# Side-chain swaps in a minibinder against Centyrin

Target, Centyrin: MLPAPKNLVVSEVTEDSARLSWDDPAAFYESFLIQYQESEKVGEAIVLTVPGSERSYDLTGLKPGTEYTVSIYGVHNVYKDTNMRGLPLSAIFTTGGHHHHHH

Starting minibinder: SLRGKLGKIAYLYAKMMKELGVDVDKLKSKLKGKSEEEQTAVLTEYFEEAAEESEDPDFPTVEEAKEDAKLLAKHIQEHPAALDTFLEMIEQ

All structures here are predicted, and every binding outcome is computed from them rather than measured.

## G4I

G4I underperforms the starting design, our initial reference, in silico. Binder Gly4, in helix 1, only grazes target Glu30 and Asn77, and with isoleucine there the binder cannot be placed reliably. A branched hydrophobic side chain may fit poorly beside these polar residues.

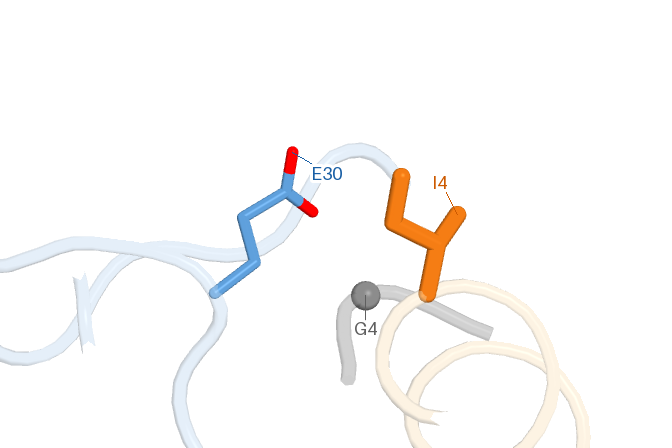
G4I beside target Glu30, with the old side chain in gray, the new one in orange and target residues in blue. These views use one predicted model apiece and draw its polar contacts as dashes; some don't hold up in repeat predictions, and the text doesn't count them.

## R3M/L12V

Predicted affinity decreases with R3M/L12V. In the reference, binder Arg3 hydrogen-bonds to the backbone of target Ala27 and lies against Ala27 through Glu30 and Gly52, while binder Leu12 meets target Tyr79. Methionine cannot donate that side-chain bond, and valine has less reach than leucine. Either could explain why no dependable complex emerges.

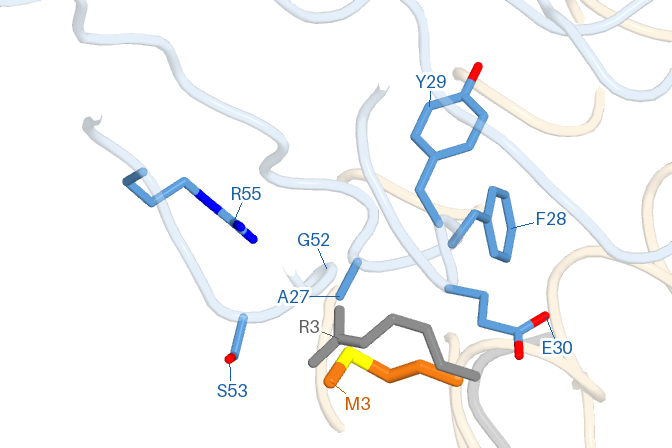
R3M with target Ala27 through Glu30, Gly52 and Arg55.

## G7L

The G7L swap lowers predicted affinity. Binder Gly7 sits in helix 1, just within reach of target Leu2 and Phe28. Leucine would suit those hydrophobic neighbours chemically, yet the variant's docking is uncertain. Glycine may be what lets the helix approach closely.

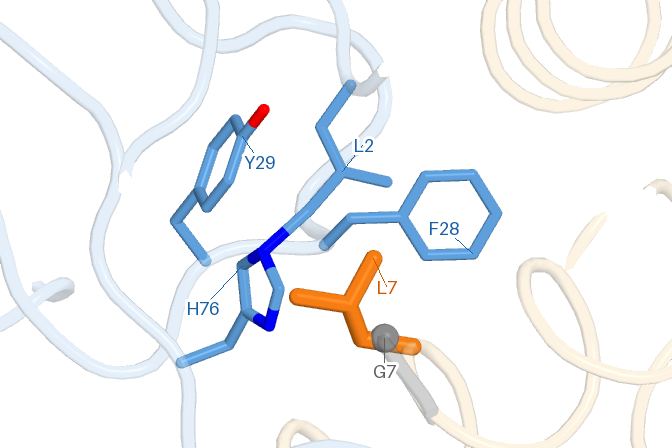
G7L among target Leu2, Phe28, Tyr29 and His76.

## L12R/A81G

L12R/A81G underperforms in silico. The swaps put a charge where binder Leu12 touches target Tyr79 and remove the methyl group that binder Ala81 rests on target Pro25. Glycine might also loosen helix 5, but without a trustworthy model or separate swaps, the cause stays open.

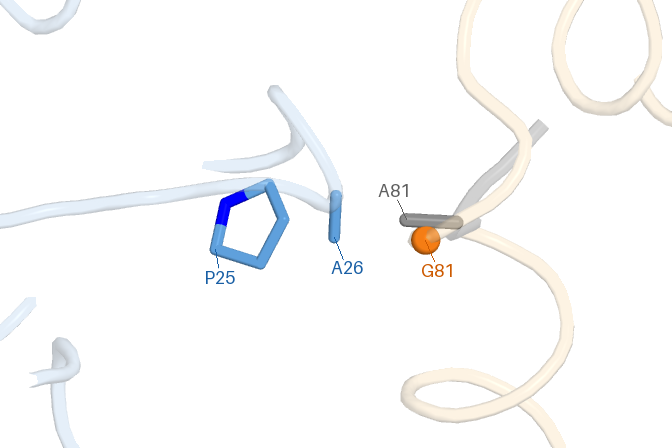
A81G next to target Pro25 and Ala26.

## A82L

Predicted affinity is essentially unchanged by A82L, and the swap is not kept. Binder Ala82, in helix 5, touches target Ala26 and Phe28, whereas leucine retains only Ala26. Elsewhere, binder Lys8, Ala81 and Glu88 pick up target Asn77, Ala26 and Pro3, respectively, while binder Arg3 loses its packing against target Ala27, Tyr29 and Glu30. The gains and losses plausibly cancel.

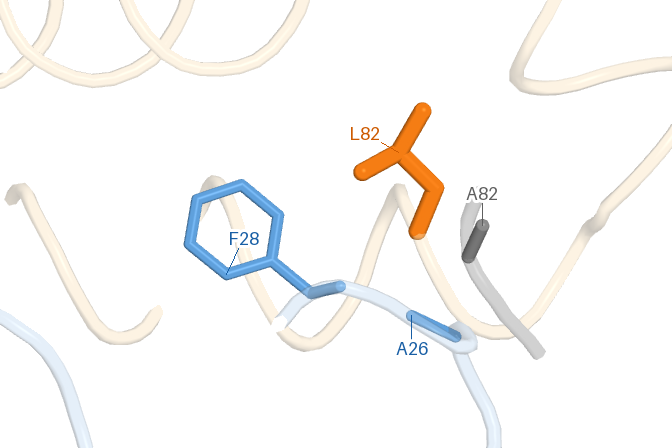
A82L with target Ala26 and Phe28.

## G7Y/M89F

G7Y/M89F underperforms the reference by a wide margin in silico. Aromatic rings replace binder Gly7, near target Leu2 and Phe28, and binder Met89, which lies against target Leu2 and Pro3. No convincing binding mode results. Crowding around target Leu2 is possible, though neither swap can be singled out.

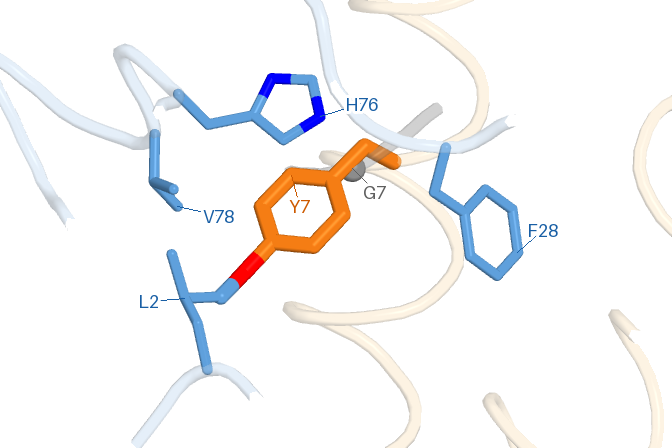
G7Y among target Leu2, Phe28, His76 and Val78.

## K8F

With K8F, predicted affinity decreases. Binder Lys8, in helix 1, leans on target Val78, and the phenylalanine variant has no well-defined placement. Lysine can offer its hydrocarbon stem while keeping its charged tip in water, an arrangement a rigid ring may be unable to match.

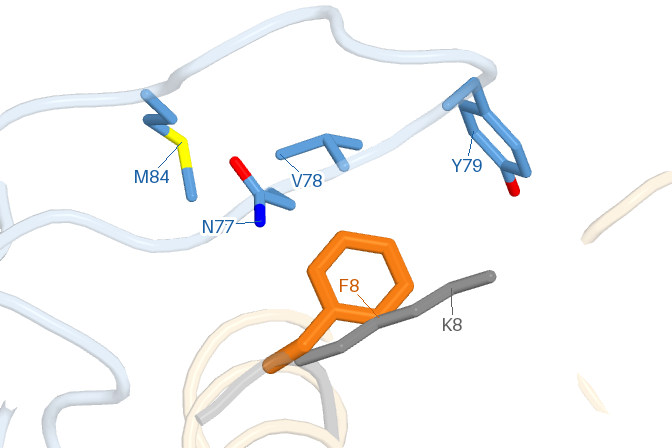
K8F near target Asn77, Val78, Tyr79 and Met84.

## R3K/H79L

R3K/H79L sharply decreases predicted affinity. Binder Arg3 and the binder's loop residue His79 both contact target Ala27 in the reference. Lysine keeps the charge but lacks arginine's flat hydrogen-bonding group, and leucine removes histidine's polarity. Disturbing two neighbours of one target loop may be costly, but the modelled complex is too uncertain to show how.

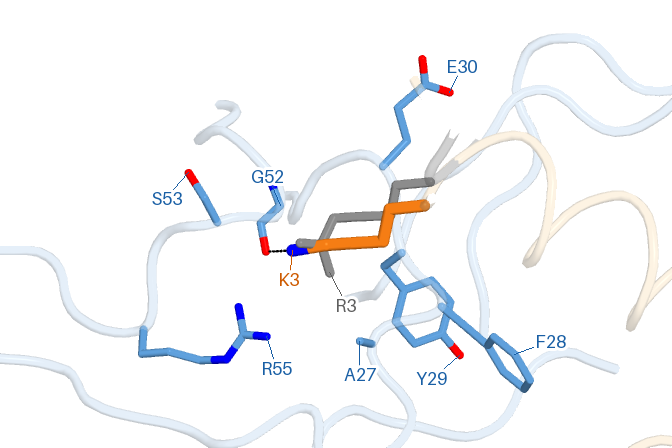
R3K with target Ala27 through Glu30, Gly52 and Arg55.

## M89W

In silico, M89W underperforms the reference. Binder Met89, in helix 5, nestles against target Leu2 and Pro3, and tryptophan leaves the docking unresolved. Together with the earlier variant containing M89F, this suggests that a flexible chain fits here better than a ring.

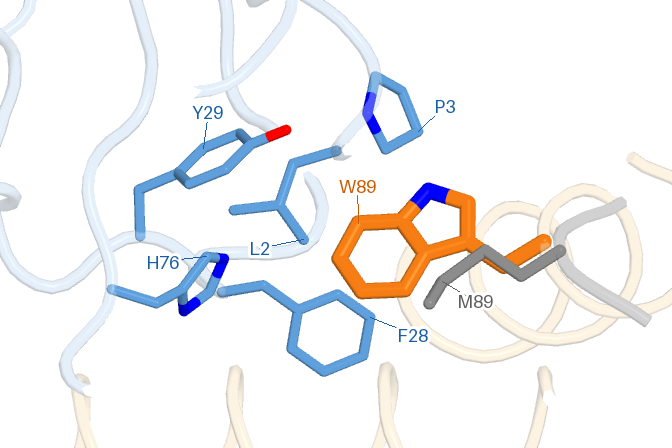
M89W among target Leu2, Pro3, Phe28, Tyr29 and His76.

## L12H/H79I

Predicted affinity falls steeply with L12H/H79I. Binder Leu12 becomes more polar beside target Tyr79, while binder His79 becomes branched and hydrophobic beside target Ala27. The variant yields no reliable contacts, so the size of the loss goes unexplained.

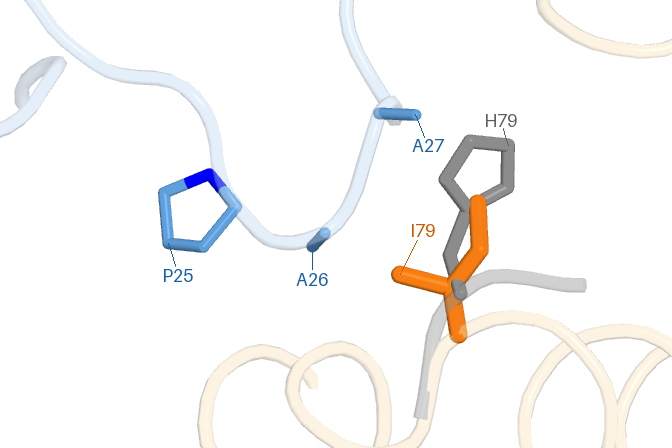
H79I alongside target Pro25, Ala26 and Ala27.

## G4D/Y11F

The G4D/Y11F variant strongly underperforms in silico. Aspartate at binder position 4 brings a negative charge near target Glu30, and binder Tyr11, which contacts target Met1 and Val78, loses its hydroxyl. Charge repulsion is one possible cause, but the binder finds no settled position and the missing hydroxyl could also matter.

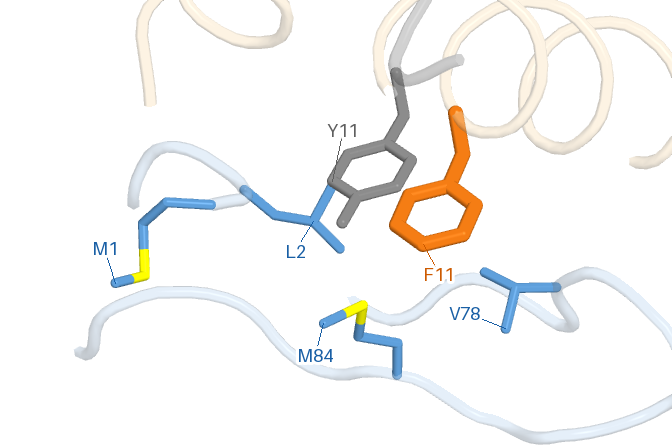
Y11F with target Met1, Leu2, Val78 and Met84.

## H75Q/A82Y

H75Q/A82Y outperforms the starting design in silico and becomes the reference. Binder His75, in helix 4, hydrogen-bonds to the backbone of target Ala26 and Ala27 and touches Ala27 and Phe28, whereas glutamine merely brushes Ala26. Binder Tyr82 keeps both of alanine's partners, target Ala26 and Phe28.

The gains and losses elsewhere match those of A82L, so they alone are unlikely to explain the improvement. Tyrosine's broad ring may cover target Phe28 in a way leucine does not, although neither swap is tested alone.

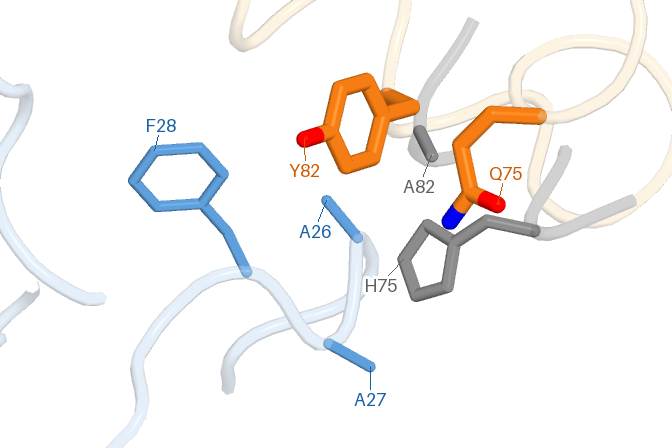
H75Q/A82Y around target Ala26, Ala27 and Phe28.

## G7T/Y11I

A large decrease in predicted affinity follows G7T/Y11I. In the new reference, binder Tyr11 spans target Leu2, Val78, Tyr79 and Met84, and binder Gly7 skims target Phe28, His76 and Val78. The variant cannot be docked with confidence. Isoleucine may cover less of the patch and threonine may crowd it, and both are β-branched, which can strain a helix in close quarters.

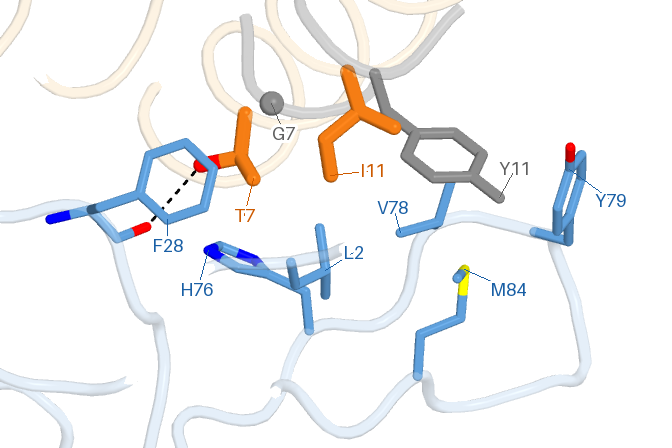
G7T/Y11I with target Leu2, Phe28, His76, Val78, Tyr79 and Met84.

## H79M

H79M increases predicted affinity and is carried forward. Binder His79 now makes only glancing contact with target Pro25 and Ala26, whereas methionine settles against Ala26 and Ala27. Binder Gln92 also gains contact with target Pro3. An unbranched chain may adapt well to these small alanines. The earlier leucine and isoleucine came with other swaps on a different reference, so they are not clean comparisons.

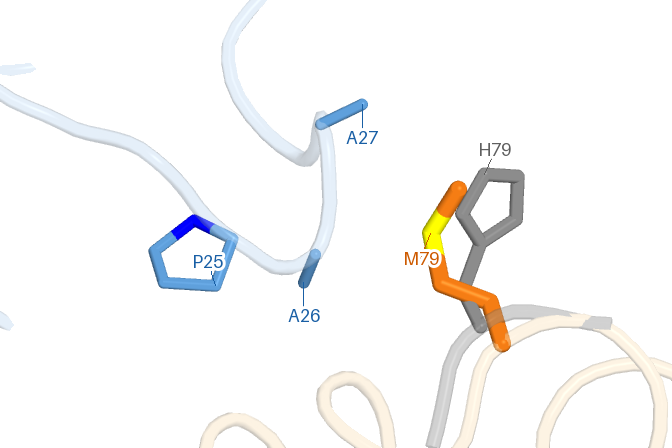
H79M alongside target Pro25, Ala26 and Ala27.

## M79N/Q92M

M79N/Q92M outperforms the reference in silico, and both swaps are kept. Binder Asn79 trades methionine's packing for hydrogen bonds to the backbone of target Pro25 and Ala26. At the binder's C-terminus, Met92 retains glutamine's contacts with target Pro3 and Leu87 and adds Met1 and Leu2. An amide suits exposed backbone and methionine suits a hydrophobic patch, so either or both may contribute.

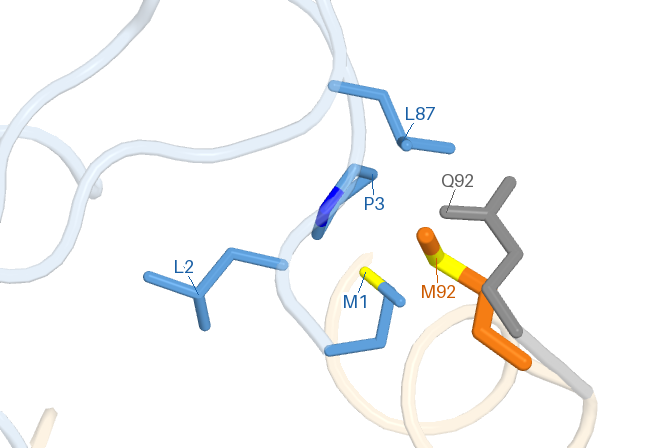
Q92M among target Met1, Leu2, Pro3 and Leu87.

## Y11R

Predicted affinity drops markedly with Y11R. Binder Arg11 still reaches target Leu2 and Met84 but gives up tyrosine's contacts with Val78 and Tyr79. Binder Lys8 also loses target Asn77 and Val78. This single swap suggests that the tyrosine ring helps hold helix 1 against that target loop, whose largely hydrophobic surface is a poor match for a charge.

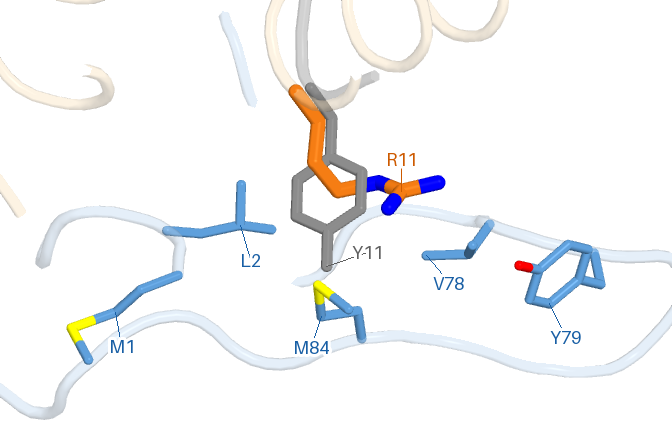
Y11R with target Met1, Leu2, Val78, Tyr79 and Met84.

## R3N/G4Y

R3N/G4Y underperforms in silico. Binder Arg3 hydrogen-bonds to the backbone of target Ala27, lies against Glu30 and bonds through its own backbone to target His76. The shorter asparagine keeps only a faint contact with His76. Binder Tyr4, despite its size, hardly engages target Glu30, His76 and Asn77, so it probably does little to replace what is lost.

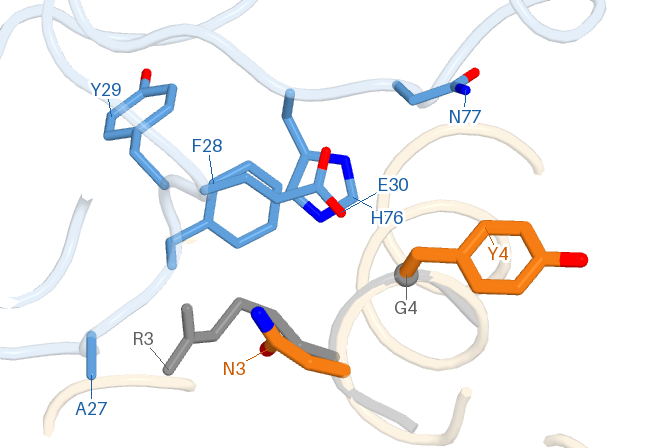
R3N/G4Y near target Ala27 through Glu30, His76 and Asn77.

## E49A/M92Q

With E49A/M92Q, predicted affinity decreases. Binder position 49, in helix 3, has no persistent target contact as either residue. Returning binder position 92 to glutamine keeps target Pro3 and Leu87 but loses Met1 and Leu2. That lost hydrophobic contact is the likelier cause, although an indirect effect of E49A cannot be excluded.

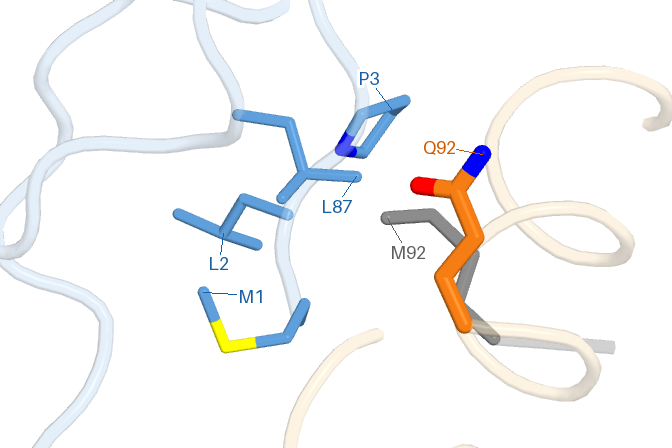
M92Q among target Met1, Leu2, Pro3 and Leu87.

## The resulting design and what the target favors

The best design carries H75Q/H79N/A82Y/Q92M and far outperforms the start in silico, with a confidently predicted interface.

Its sequence: SLRGKLGKIAYLYAKMMKELGVDVDKLKSKLKGKSEEEQTAVLTEYFEEAAEESEDPDFPTVEEAKEDAKLLAKQIQENPAYLDTFLEMIEM

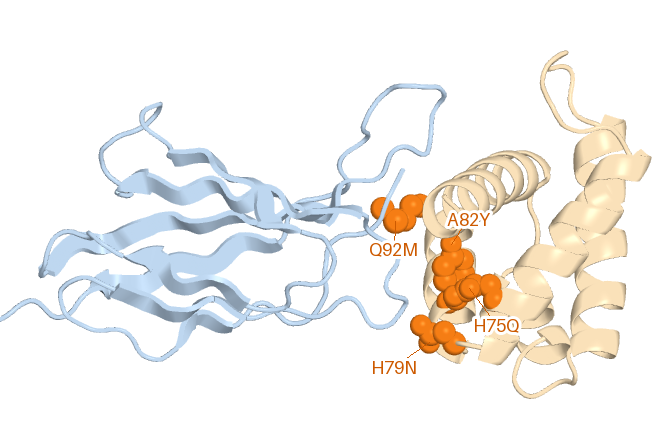
The final complex, with the target in pale blue, the binder in pale orange and the side chains of H75Q/H79N/A82Y/Q92M as orange spheres.

On binder helix 1, the predictions favor a long hydrogen-bond donor, Arg3, reaching the backbone of target Ala27. They also favor a flexible Lys8 against target Asn77 and Val78, and an aromatic Tyr11 across target Leu2, Val78, Tyr79 and Met84.

Along the target loop from Pro25 to Phe28, the preferred binder offers a small amide, Asn79, to the backbone, with Ala81, Tyr82 and Thr85 supplying packing. Tyr82 is supported only together with Gln75, and Asn79 only together with Met92. Around the target's N-terminus, the models favor flexible hydrophobic chains at binder Met89 and Met92, while binder Glu88 forms a salt bridge with target Lys6.

The predictions argue against enlarging binder Gly4 or Gly7, putting aromatic rings at positions 8 or 89, or placing arginine at position 11. Variants that replace binder Arg3 or Leu12 also underperform in silico, though always in the company of a second swap.